# Shaping a minibinder against a DUF2250 protein

The target is a DUF2250 domain-containing protein from Thermoplasmatales.

Target sequence: MEDAEIKKKLAMDHQMLMVLEHFQLAKLDYAKNVKIYTSIPQENVEIYIERLYSMELLEKYSGSSVKRTQAKLKKTNEVHKHHTYYELTNKGHYILKDMTEKEYIKYLQVECLKLLVLKRLRKENREKCAKLYDMGLMDKNYEPTSMGLAVVDLARRRQIKIL

Starting minibinder: MSEKVKEMIKVMEELIKEASPKNARFLYFIYLGFKKELEEIAKEEEIPEEAKEVLKEMEEAVKKAAKQ

All structures and binding outcomes here are computed predictions, not measurements.

## Binder helices 1 and 2

Trial 1 introduces E18R+F29Q+L32K into the starting binder, the first incumbent, and predicted affinity for the target decreases. In the incumbent, E18 hydrogen-bonds to target S146 and M147, while F29 rests against target E101 and Y104. The variant cannot be placed reliably, so the loss of these contacts is only a plausible cause.

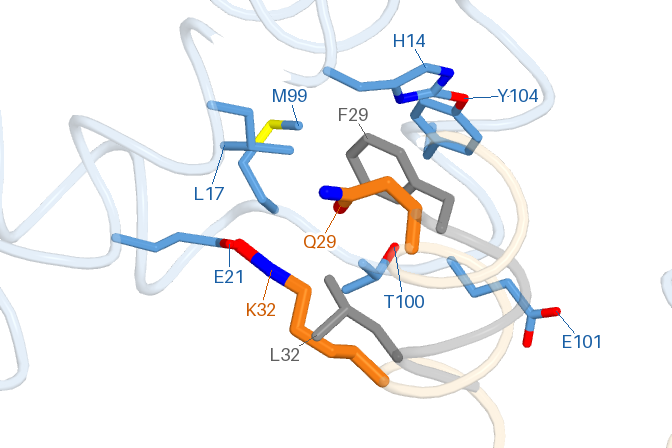
F29Q+L32K near target E101 and Y104, with old side chains in gray, new ones in orange and target residues in blue. These views use one predicted model apiece and draw its polar contacts as dashes; a bond that most other predictions lack is treated as absent in the text.

Trial 2 tests E14L+L32F+Q68R, and predicted binding is severely impaired. Leucine cannot reproduce the hydrogen bond from binder E14 to target S146, and the other two positions have no steady contact to lose. With no dependable model of the complex, the cause stays open.

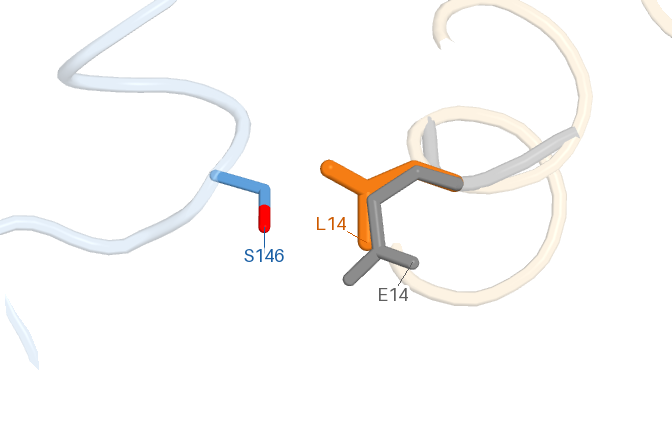
E14L beside target S146, with the variant overlaid on the incumbent's pose.

In trial 3, F26A+I30L+F34H confers greatly improved predicted binding and becomes the incumbent. Binder I30 reaches only target A150, whereas L30 lies against M147, A150, V151 and L154. Binder A26 keeps just target Y104 and M147 from phenylalanine's broad footprint, and H34 grazes target R157. Leucine may fill this nonpolar patch better, perhaps helped by a smaller neighbour one turn away, but the effects are not separated.

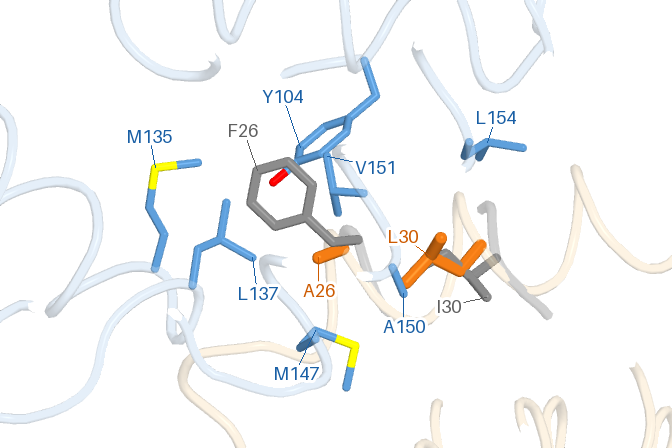
F26A+I30L among target Y104, M147, A150, V151 and L154.

## The binder's loop and the middle of helix 2

Trial 4 makes K22S+L30I+L32Y, and modelled affinity falls sharply. Binder S22 lacks lysine's hydrogen bond to target Y133, and I30 no longer reaches target L154, although Y32 gains contact with target E101. Isoleucine branches closer to the backbone than leucine, which may suit the patch less well.

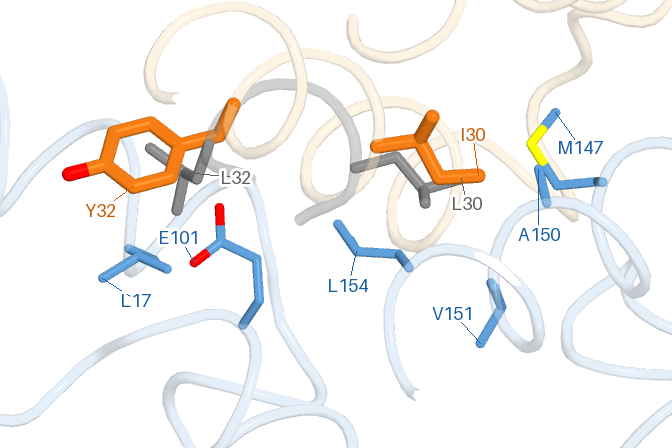
L30I+L32Y with target E101, M147, A150, V151 and L154.

Under E18T+K22R+L27Y, in trial 5, predicted binding is impaired. Binder R22 adds a hydrogen bond to the backbone of target Y133, and Y27 still meets target M147. However, T18 gives up the bond to target S146, and binder L15 leaves target A150. Extra contacts at one position need not improve the whole interface.

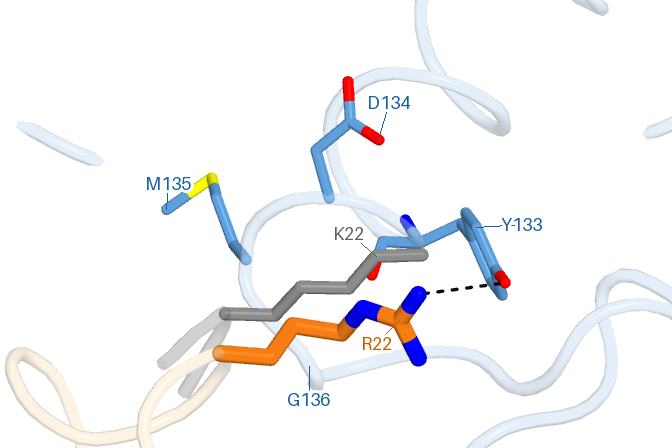
K22R beside target Y133, D134, M135 and G136.

In trial 6, N23W+A24L+L30G confers much weaker predicted binding than the incumbent's. No trustworthy bound arrangement emerges. Glycine removes the side chain covering target M147, A150, V151 and L154 and tends to destabilize helices, though the added bulk at binder positions 23 and 24 could also contribute.

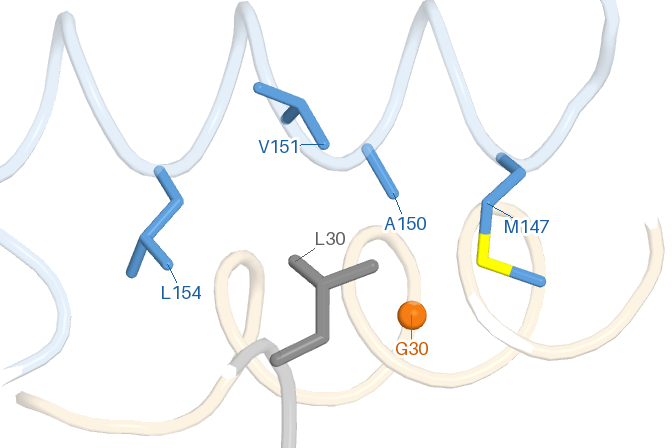
L30G superimposed on the incumbent's pose, facing target M147, A150, V151 and L154.

## Around target R157 and R158

Trial 7 makes K22A+E37D+K67S. Predicted affinity increases, and the variant becomes the incumbent. Binder D37 keeps glutamate's salt bridges to target R157 and R158 on a shorter side chain. A22 loses the bond to target Y133 and S67 only brushes target S39, while binder A66 gains contact with target Q15. Aspartate may hold the charge with less flexibility to lose, but no single mutation can take the credit.

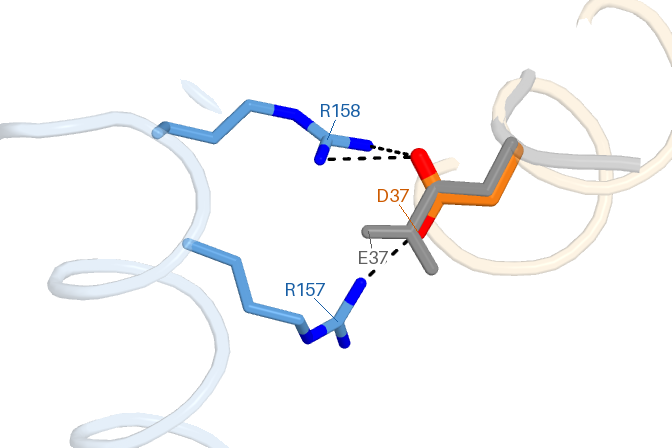
E37D opposite target R157 and R158.

Trial 8 tests A22G+L30I+D37E, and modelled binding is strongly impaired. Binder G22, like alanine, makes only marginal contact. I30 loses target V151, and E37 pairs with target R157 alone. Isoleucine again covers less of the patch than leucine, though again other mutations accompany it.

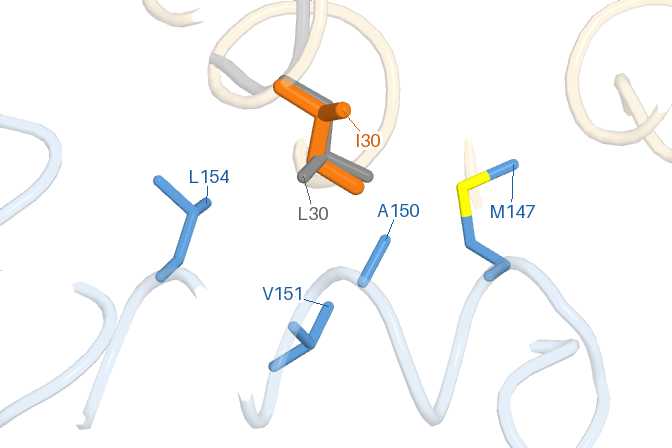
L30I near target M147, A150, V151 and L154, with the old binder overlaid on the new pose.

In trial 9, D37T alone confers greatly diminished predicted binding. Threonine hydrogen-bonds to target R158, but both salt bridges disappear, and new hydrogen bonds from binder E18 do not compensate. The arginine pair appears to need a negatively charged partner.

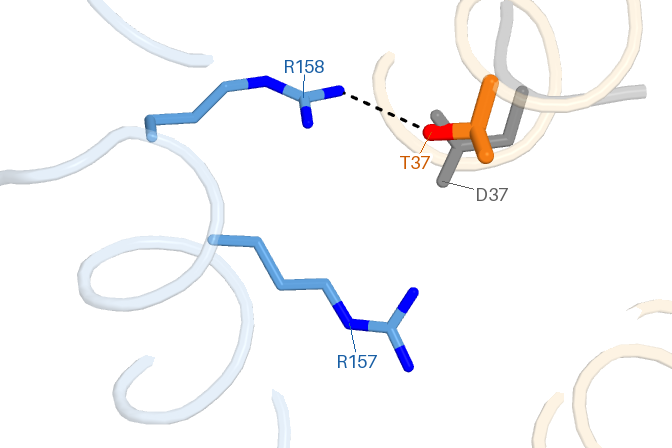
D37T beside target R157 and R158.

Trial 10 makes D37N, and expected affinity drops steeply. The variant has no reliable placement on the target. Asparagine is nearly the same size and shape as aspartate but neutral, so this comparison points more directly to charge.

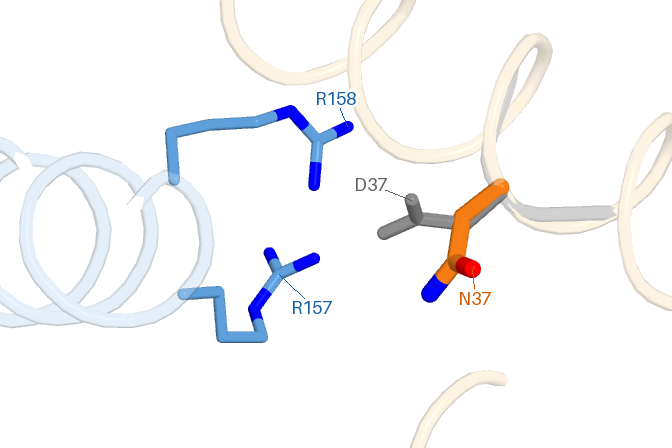
D37N overlaid on the incumbent's pose, near target R157 and R158.

## The start of binder helix 2 and its neighbours

With A24M+L30M+L32F, in trial 11, predicted binding is impaired. The binder shifts, bringing M24 against target Y37 and F32 against target Q24 and T100. Meanwhile M30 loses target M147, and binder R25 and A26 lose target M12 and Y104, respectively. The new side chains may draw the helix out of its former seat.

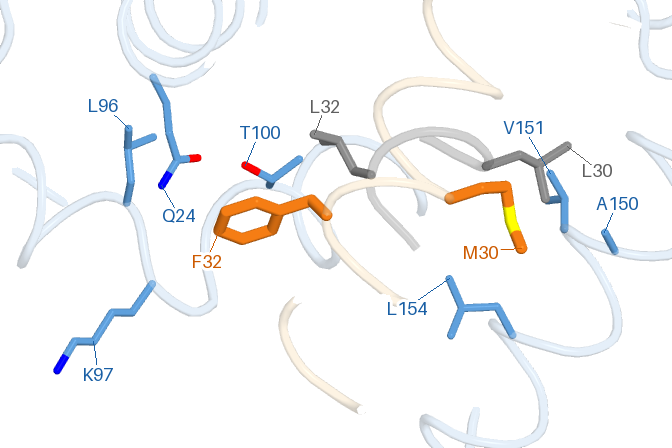
L30M+L32F with target Q24, T100, A150, V151 and L154.

In trial 12, N23S+A24L+A66E confers far weaker modelled binding. In the incumbent, N23 sits against target G136 and M147, A24 skims target H14, and A66 meets target Q15. Larger replacements for the alanines might crowd the interface, but the variant's structure is too uncertain to tell.

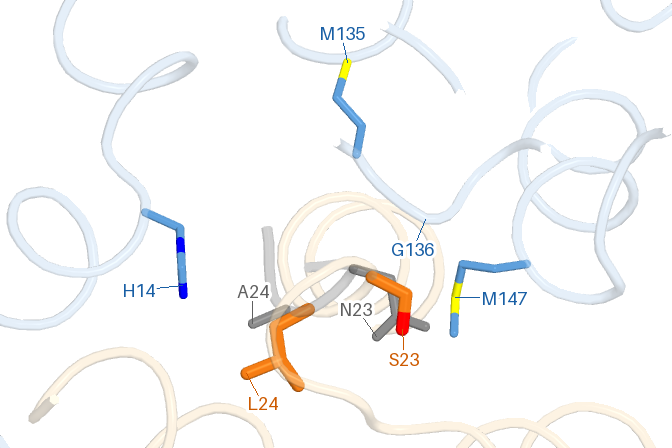
N23S+A24L superimposed on the incumbent's pose, near target H14, G136 and M147.

Trial 13 introduces L15V+N23Y+A24G, and predicted affinity decreases. Binder Y23 adds contact with target M135, but the shorter V15 loses target A150, and binder K63 releases target Y37 and T38. G24 still skims target H14, although glycine may loosen the helix.

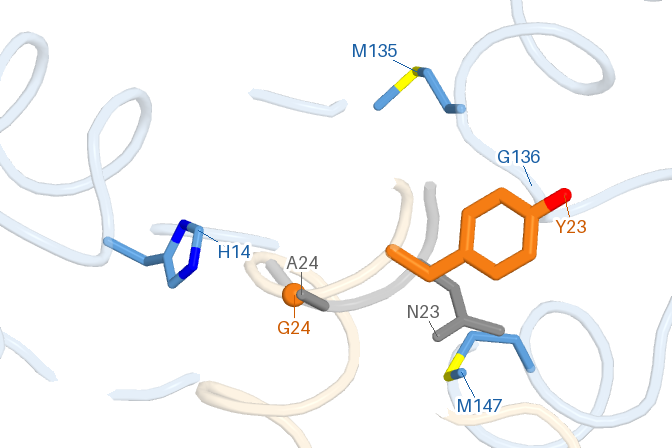
N23Y+A24G with target H14, M135, G136 and M147.

## Binder helices 2 and 3

Under A66S, in trial 14, predicted binding is improved, and the variant becomes the incumbent. Binder A66 hydrogen-bonds through its backbone to target Q15; serine bonds to target H14 instead while staying against Q15. Binder F29 also regains target M99, whereas Y28 loses a bond to target E21. A small hydroxyl-bearing side chain seems well matched to this polar spot.

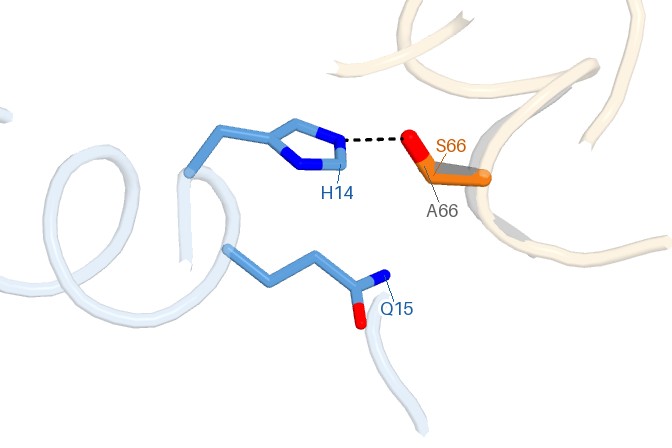
A66S beside target H14 and Q15.

In trial 15, N23T+L32P+D37S confers greatly diminished predicted binding. The complex cannot be modelled with confidence. Serine removes the charge facing target R157 and R158, and proline is likely to disrupt binder helix 2; either could account for the result.

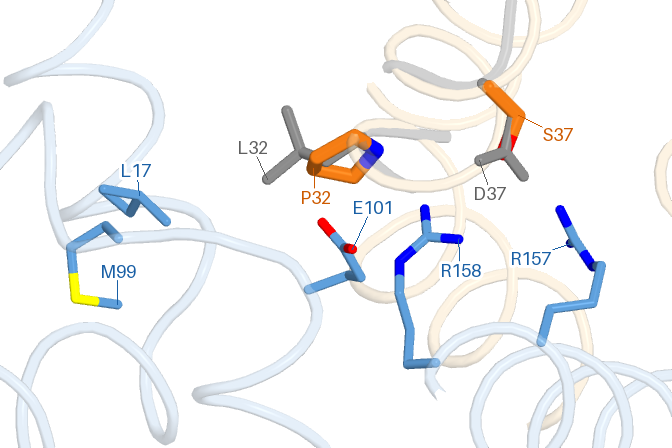
D37S+L32P overlaid on the incumbent's pose, near target L17, E101, R157 and R158.

Trial 16 makes S67Q, and predicted affinity is about the same, so the incumbent stays. Serine grazes target S39, while glutamine grazes target Q15 and P41. Neither engages firmly, which suggests a tolerant position at the rim.

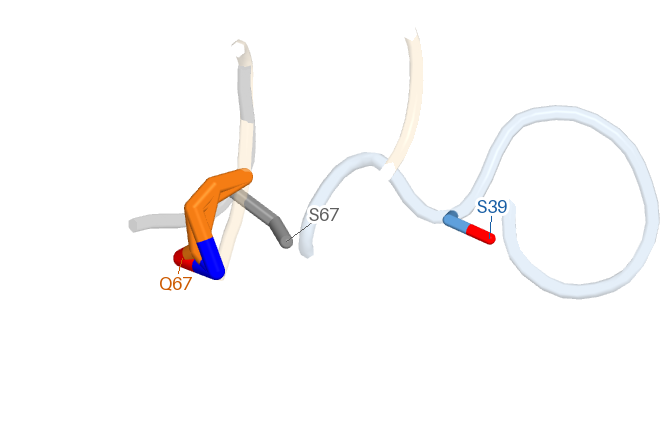
S67Q near target S39.

With R25L+Y28W+K63M, in trial 17, computed binding is severely impaired. Binder L25 and M63 cannot donate the side-chain hydrogen bonds that arginine and lysine make to the target backbone at M12 and Y37. W28 meets target E21 in place of H14, L17 and M18. Any of these losses could matter.

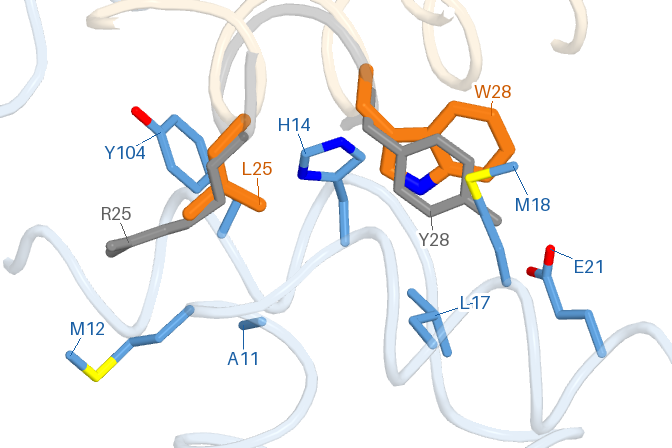
R25L+Y28W among target M12, H14, L17, M18, E21 and Y104.

In trial 18, E14Y+A24I+F29I confers much poorer predicted binding than the incumbent's. Binder Y14 hydrogen-bonds to target S146 and I24 rests on target H14, but the binder shifts. Whereas F29 spans target A11, L17, M99, T100, E101 and Y104, I29 retains only Y104, suggesting that this surface suits a broad aromatic ring.

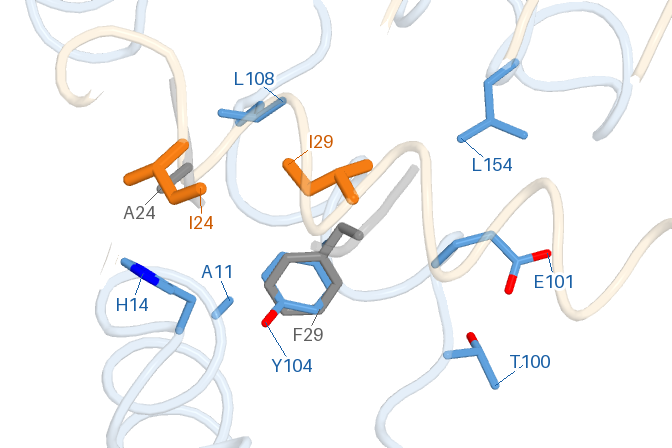
F29I+A24I with target A11, H14, T100, E101 and Y104.

## What the target wants from a binder

The best design is the trial 14 variant, which carries K22A+F26A+I30L+F34H+E37D+A66S+K67S and is predicted to bind far better than the start.

Final sequence: MSEKVKEMIKVMEELIKEASPANARALYFLYLGHKKDLEEIAKEEEIPEEAKEVLKEMEEAVKKASSQ

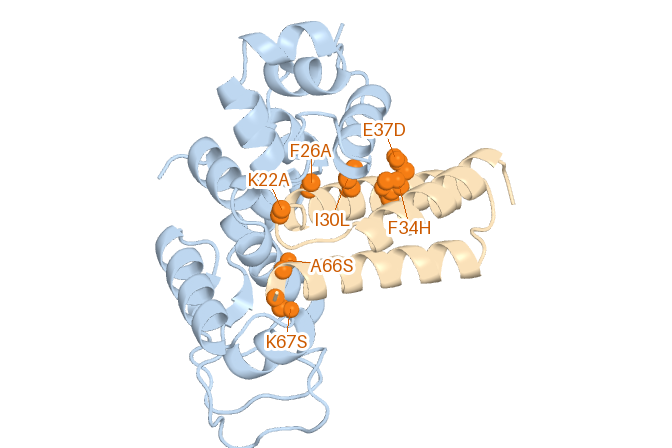
The final complex, with the target in pale blue, the binder in pale orange and side chains that differ from the start as orange spheres.

The predictions favor an interface carried by binder helix 2. The clearest requirement is a negative charge at position 37, opposite target R157 and R158; aspartate serves in the best design. Leucine at 30 covers the target's nonpolar patch from M147 to L154, with a small alanine nearby at 26. The aromatic Y28 and F29 spread over the surfaces around target L17 and Y104, and R25 bonds to the backbone of target M12. Apart from the charge at 37, these preferences are inferred from combined mutations.

On either side, the predictions favor a small hydrogen-bonding serine at binder position 66, beside target H14 and Q15, and more tentatively L15 against target M147 and A150 and K63 at the backbone of target Y37. Binder position 67 accepts serine or glutamine.

The predictions argue against neutralizing binder position 37 and, less directly, against replacing L30 or F29, enlarging A24, or putting glycine or proline in helix 2. New contacts at the edges do not appear to repay the loss of central packing or charge pairing.